# Redesigning a nanobody against a phage tail assembly protein

The target is a phage tail assembly protein from Phyllobacteriaceae, possibly a single domain of it: MRFDLRSPINRDDIHINTVVLRKPTLADRIALAKGFAGIEPTEDAKQGREMAVAMVARLCDLPPAAVRSMAIGDFRLITEAAIAALEGGNSNA

The starting nanobody, numbered sequentially along its chain, is: QVQLQESGGGLVQAGGSLRLSCAVSGITKGILLQYWYRQAPGKQRELVAIILPGGITAYADSAKGRFTISRDNTKNTVYLQMDNLKPEDTAVYYCNANTAFGSYWGQGTQVTVSS

Co-folded model of the target and the binder:
């Protein structure tokens, strides 16, 4: 799934206009599950945000720093698509 | 407006079962983590169970083997099936949902297990 960023990522050594969200593999699911096993539950949004950064970075093949640089609207849209892709690995809803 | 509403609490005898529900409204996308917590009188709130995207779950030691967290995405609802209940399970049970931008709590539902 392809996303043209409304606000391109421009960092000193990174310039990104387009992000491609891959279909999750078994290896992706295992890696994400393993990373989340080490996350302590919190009462604020920090844990959800770090989970979202990890998912987007892995499934879009981006550095986490680039993901943290996304404009909030682009990040929200791509995060929602990543969640749906992970859910789609199960049976039909 | 995001709202979480717990239901299914009540009074039950030891060895019994209850199923708690947590219905989420005001948002249907972007939920990353959903939890069940509980708080007994005079105690700190404790994690009971967690569910992640793709159906990955984890449990506190006190809940393992007796409690099951699950999610129905078509109803935007999370469940906690509680079997073989004990008096020490008596608490107010809370659900929580995390997005990348917010943490949202329900008001809780009372579970009372009599001996």
């Amino acid at each position: 799934m392809r996303f043209d960023l409304r606000s391109p990522i421009n960092r000193d050594d990174i310039h990104i206009n387009t992000v491609v969200l891959r279909k999750p593999t078994l290896a992706d699911r295992i890696a994400l599950a393993k990373g989340f096993a080490g996350i302590e539950p919190t009462e604020d949004a920090k844990q959800g945000r770090e989970m979202a950064v990890a998912m987007v970075a892995r499934l879009c093949d981006l550095p986490p720093a680039a993901v943290r640089s996304m404009a909030i609207g682009d990040f929200r849209l791509i995060t929602e698509a990543a969640i749906a892709a992970l859910e789609g690995g199960n049976s039909n809803a | 407006q995001v709202q979480l509403q717990e239901s299914g609490g009540g009074l039950v005898q030891a060895g019994g079962s209850l199923r708690l529900s947590c219905a989420v409204s005001g948002i249907t996308k972007g939920i990353l983590l959903q939890y069940w917590y509980r708080q007994a009188p005079g105690k700190q709130r404790e994690l009971v169970a967690i569910i992640l995207p793709g159906g990955i779950t984890a449990y506190a030691d006190s809940a393992k083997g007796r409690f099951t967290i699950s999610r129905d995405n078509t109803k935007n609802t999370v469940y906690l099936q509680m079997d073989n209940l004990k008096p020490e399970d008596t608490a107010v049970y809370y659900c929580n949902a995390n997005t990348a931008f917010g943490s949202y709590w329900g008001q809780g539902t009372q579970v009372t297990v009599s001996s």

All structures and binding effects are computed rather than measured, and may be mistaken.

## 1. L52Y/P53K

In the binder's CDR2, Leu52 rests against the target's Phe36 and Met51, and Pro53 against its Met51 and Leu86. The L52Y/P53K variant is predicted to be less able to bind than the baseline, the best design so far. No reliable pose emerges. Larger, more polar side chains may suit this hydrophobic patch poorly.

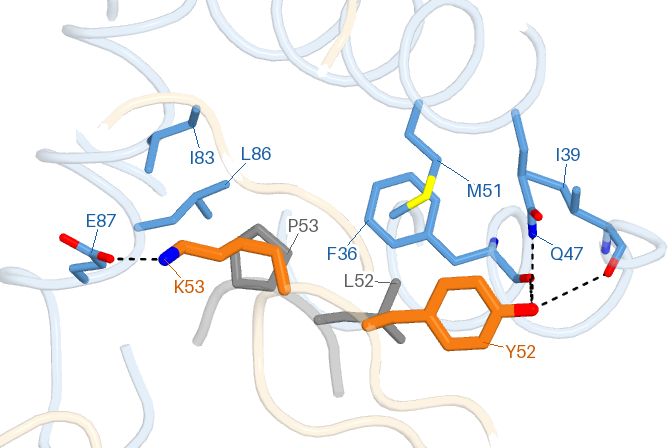
L52Y/P53K near target Phe36, Met51 and Leu86, with old side chains gray, new ones orange and target residues blue. Only one of the repeated predictions is pictured each time, with dashes for its possible hydrogen bonds; the text follows the consensus of the predictions, so the two can differ.

## 2. F101Y

Phe101, in CDR3, lies against the target's Ile72, Phe75 and Arg76. F101Y yields a looser binder in the model. Tyrosine retains only the Arg76 contact, which suggests that its hydroxyl is unwelcome beside the two hydrophobic residues.

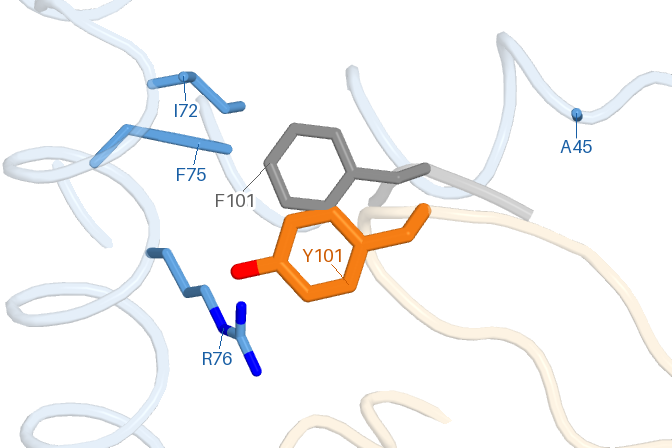
F101Y beside target Ile72, Phe75 and Arg76.

## 3. G30P/L52T

Gly30, in CDR1, grazes the target's Glu80 and Ile83, while Leu52 meets its Phe36 and Met51. Once G30P/L52T is introduced, predicted binding weakens. Pro30 packs against both its neighbors, but Thr52 trades Phe36 for target Ala33. The binder's Lys29 also leaves target Glu80 and approaches the like-charged Arg76. Either lost aromatic packing or repulsion could be responsible.

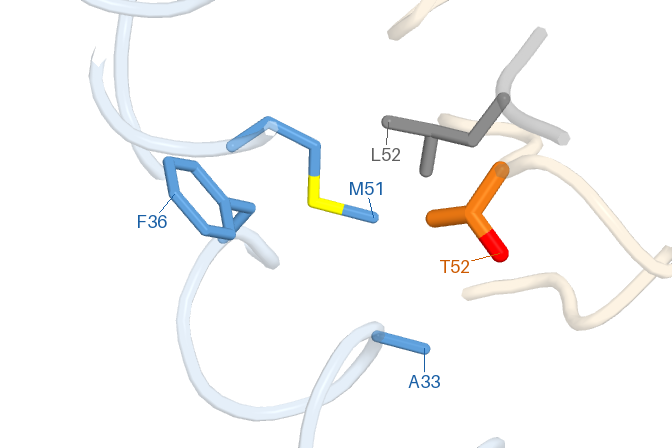
L52T among target Ala33, Phe36 and Met51.

## 4. G54K

The backbone of Gly54, in CDR2, hydrogen-bonds to the target's Glu87. With G54K, computed affinity falls sharply, and the binder cannot be placed with confidence. Although lysine might seem a natural partner for glutamate, the loop may need glycine's small size or backbone freedom.

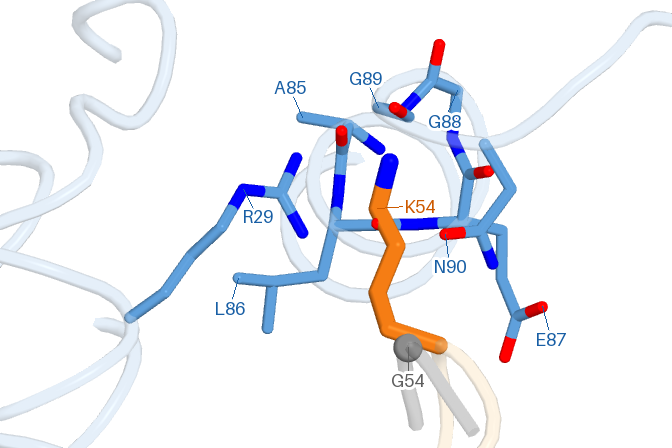
G54K, overlaid on the earlier design's pose, near target Arg29, Leu86 and Glu87.

## 5. Y35H/S103K

Tyr35, in CDR1, contacts the target's Pro41. Ser103, in CDR3, hydrogen-bonds to the backbone of target Glu43 and touches Asp44. After Y35H/S103K, affinity is expected to decrease greatly. No dependable pose is found, so the cause is uncertain, but adding a positive charge at this acidic loop does not rescue the pair.

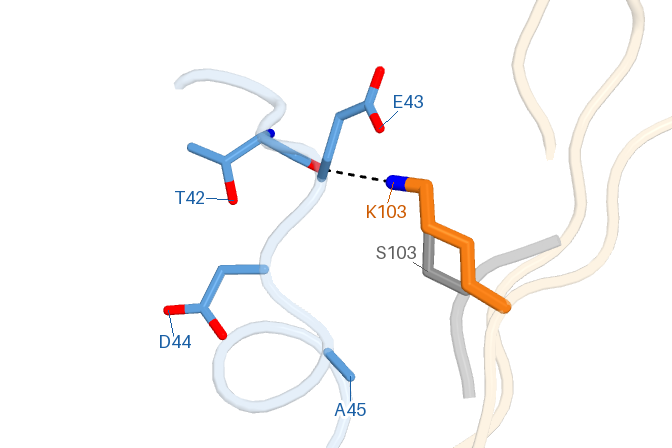
S103K beside target Thr42, Glu43, Asp44 and Ala45.

## 6. G54S

A serine now replaces Gly54, the backbone partner of target Glu87. The G54S variant is predicted to bind less well, again without a trustworthy pose. The penalty is milder than with lysine, but even a small side chain seems to disturb this position.

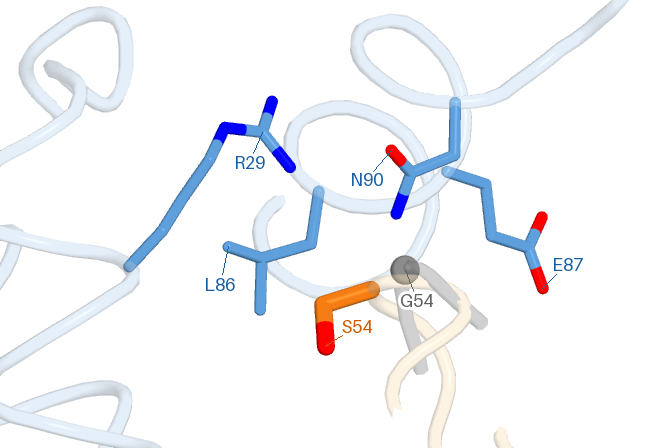
G54S near target Arg29, Leu86, Glu87 and Asn90.

## 7. N98G/S103A

Asn98, in CDR3, brushes the target's Thr42, Asp44, Ala45 and Gly48, while Ser103 bonds to its Glu43 backbone. N98G/S103A gives a looser modelled binder. Gly98 makes no lasting contact, and Ala103 only skims Glu43. Removing both polar side chains probably loosens the hold on this loop, though their shares cannot be separated.

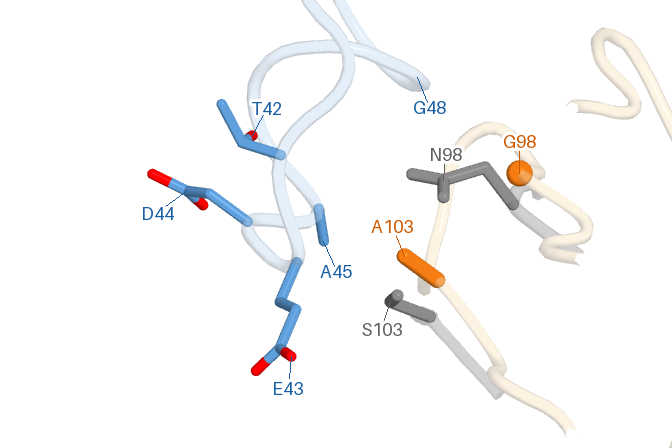
N98G/S103A along target Thr42, Glu43, Asp44, Ala45 and Gly48.

## 8. A58K

Ala58, in CDR2, has no consistent contact with the target. With A58K in place, the nanobody becomes a tighter binder by prediction. Lysine reaches target Ala37 at the end of a helix, so its length probably extends the interface. This candidate becomes the baseline.

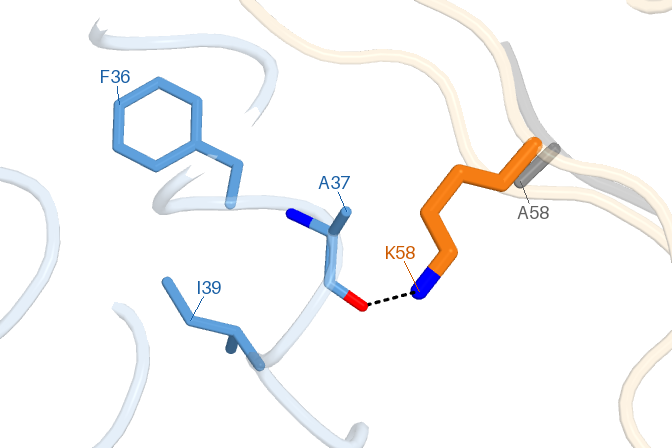
A58K near target Phe36, Ala37 and Ile39.

## 9. L32V

Leu32, in CDR1, touches the target's Gly48, Met51, Ala52, Met55, Thr79 and Ile83. When L32V is made, predicted affinity climbs. Valine itself touches less, keeping Gly48 and Met51, but the binder's Leu33 and Ile50 now reach target Phe36, and Leu52 reaches target Ala33. A shorter side chain may let its neighbors settle closer. L32V joins the baseline.

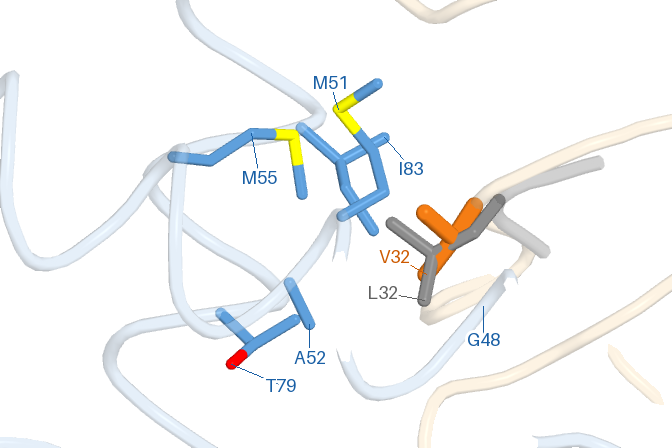
L32V facing target Gly48, Met51, Ala52, Met55, Thr79 and Ile83.

## 10. V32G/Y59M

Val32 sits against the target's Gly48 and Met51, and Tyr59, in CDR2, lightly touches its Ile39. With V32G/Y59M, affinity is expected to drop steeply. Gly32 makes only glancing contacts, Met59 makes no stable ones, and the binder's Leu33 loses target Phe36 and Gly48. Glycine may leave a cavity that valine fills, although Y59M could also contribute.

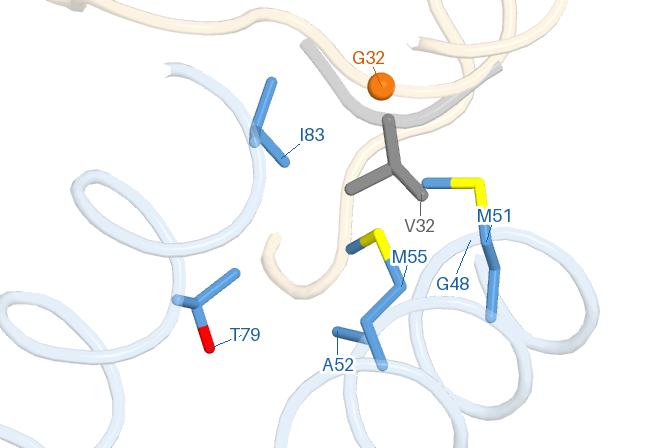
V32G facing target Gly48, Met51, Met55 and Ile83.

## 11. P53V

In the baseline, Pro53 contacts the target's Met55 and Leu86. The P53V variant is predicted to bind about as well as before. Valine adds target Ile83 and Glu87, and the binder's Lys58 gains hydrogen bonds to the backbone of target Ala37 and Ile39. Packing lost by binder Leu33, Tyr37 and Leu52 may cancel these gains. The baseline stands.

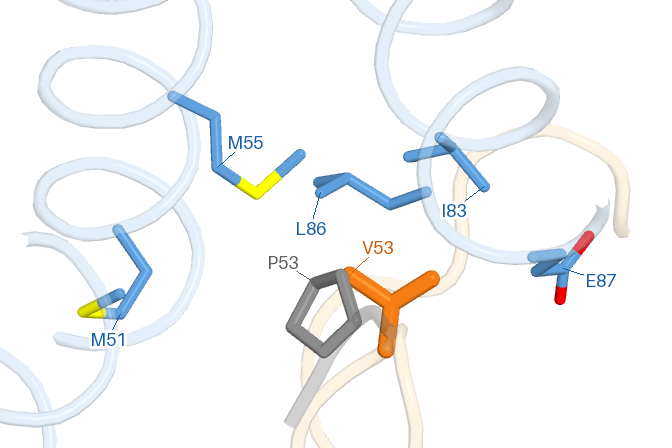
P53V among target Met55, Ile83, Leu86 and Glu87.

## 12. P53V/G102N

This candidate pairs the replacement of Pro53, beside target Met55 and Leu86, with that of Gly102, a CDR3 residue that grazes target Ala45. P53V/G102N yields a tighter binder in the model. Val53 and Lys58 form the same new contacts as in the previous candidate. Because P53V alone is neutral, the gain appears to need G102N, alone or in combination. Asn102 still only grazes Ala45, so its contacts offer no explanation. Both changes enter the baseline.

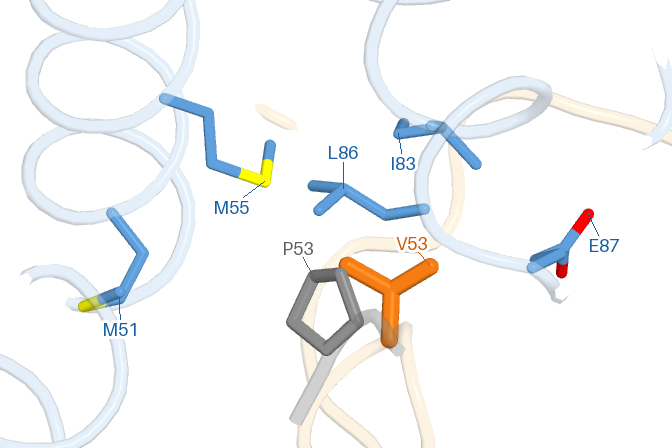
P53V, from the P53V/G102N candidate, among target Met55, Ile83, Leu86 and Glu87.

## 13. Y35E

Tyr35 now only brushes the target's Pro41 and Gln47. Once Y35E is introduced, the nanobody becomes a weaker binder by prediction. Glutamate makes faint contact with target Thr42 and Gln47, while the binder's Leu33 loses target Phe36 and Asn98 loses a hydrogen bond to the Gly48 backbone. The ring may support neighboring residues, and a negative charge may be unfavorable near the acidic loop.

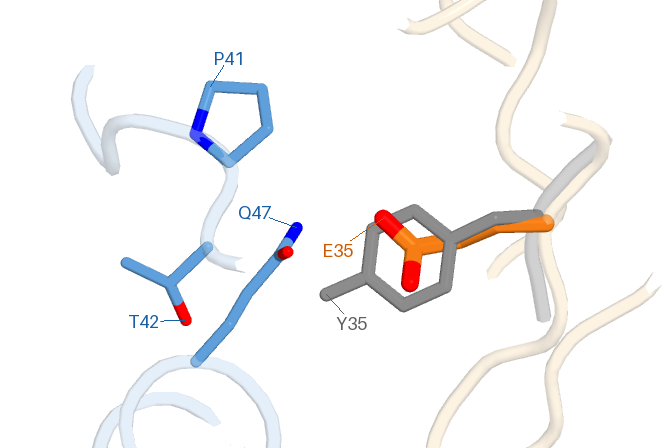
Y35E near target Pro41, Thr42 and Gln47.

## 14. I56V

Ile56, in CDR2, lies against the target's Ala33 and Phe36. With I56V, computed affinity is essentially preserved. Valine keeps both contacts, suggesting that isoleucine's extra carbon adds little. The change is not carried forward.

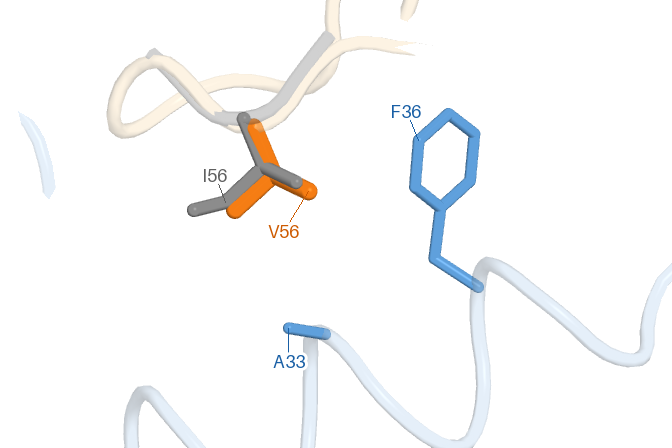
I56V against target Ala33 and Phe36.

## 15. L52Y

Leu52, still against the target's Phe36 and Met51, is now replaced on its own. After L52Y, affinity is expected to decrease sharply. Tyrosine keeps both partners and binder Val53 gains Phe36, but binder Leu33, Ile50 and Ile56 all lose it. The bulky ring probably crowds out the side chains that surround this target residue.

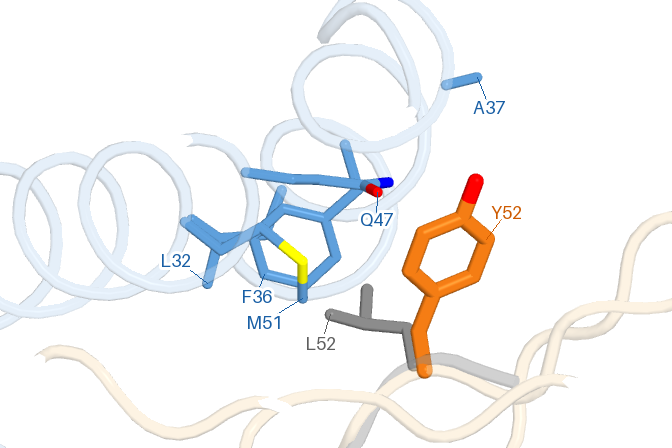
L52Y near target Leu32, Phe36, Ala37, Gln47 and Met51.

## 16. I50F/F101W

Ile50, in CDR2, contacts the target's Phe36 and Pro41, and Phe101 contacts its Ile72, Phe75 and Arg76. The I50F/F101W variant is predicted to be much less able to bind. Both larger residues keep the same partners, so the contacts do not account for the loss. Crowding at either site is a possibility.

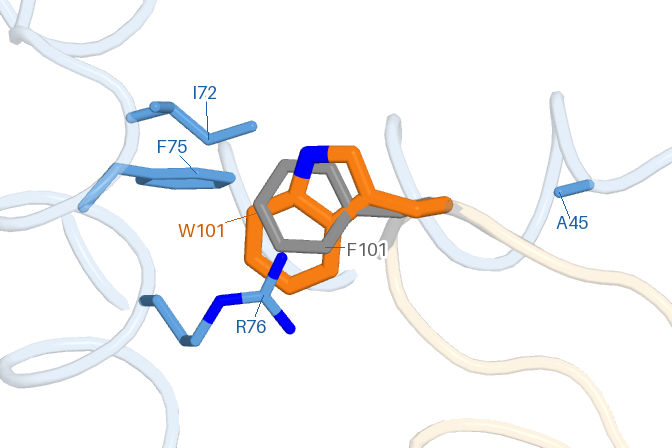
F101W beside target Ile72, Phe75 and Arg76.

## 17. I50V/V53I

Ile50 meets the target's Phe36 and Pro41, while Val53 meets its Met55, Ile83, Leu86 and Glu87. I50V/V53I yields a looser modelled binder. Ile53 keeps valine's partners, but Val50 loses Pro41 and scarcely reaches Phe36. Binder Leu47 also loses Pro41, and Ile56 loses Phe36. Thinner packing around position 50 is a plausible cause, though neither change is tested alone.

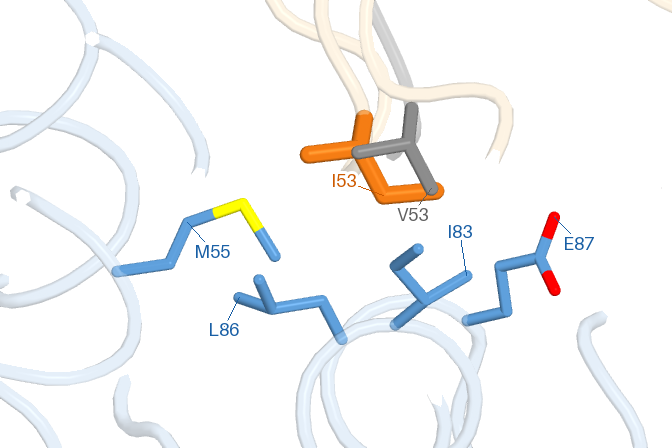
V53I among target Met55, Ile83, Leu86 and Glu87.

## The resulting design

The best design is candidate 12, carrying L32V/P53V/A58K/G102N. It is predicted to bind far better than the starting nanobody, with a confidently modelled interface.

Its sequence is: QVQLQESGGGLVQAGGSLRLSCAVSGITKGIVLQYWYRQAPGKQRELVAIILVGGITKYADSAKGRFTISRDNTKNTVYLQMDNLKPEDTAVYYCNANTAFNSYWGQGTQVTVSS

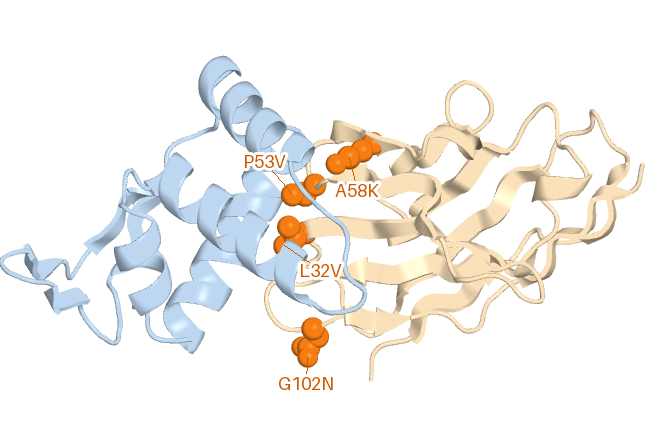
The final complex, with the target pale blue, the binder pale orange and the side chains that differ from the start as orange spheres.

## What the target asks of a binder

The predictions favor medium-sized aliphatic side chains around the target's Phe36 and Met51, supplied by binder Val32, Leu33, Ile50, Leu52 and Ile56. Fit appears to matter more than bulk: valine is preferred to leucine at 32 and equals isoleucine at 56. Binder position 53 accepts proline or valine against target Met55 and Leu86, and position 101 favors phenylalanine against target Ile72, Phe75 and Arg76.

Polar contacts border this modelled core. Binder Lys58 bonds to the backbone of target Ala37 and Ile39, and binder Tyr37, Asn98 and Ser103 bond to the backbone between target Thr42 and Gly48. Framework Arg45 and Arg71, never varied, form salt bridges with target Glu43 and Glu87, respectively. Asparagine is favored at binder position 102 alongside Val53, for reasons that remain unclear.

The predictions argue against replacing the binder's Gly54, placing tyrosine at 52 or 101, or putting glutamate at 35. Paired changes also suggest caution over glycine at 32, resizing Ile50, tryptophan at 101 and removing the polar side chains at 98 and 103.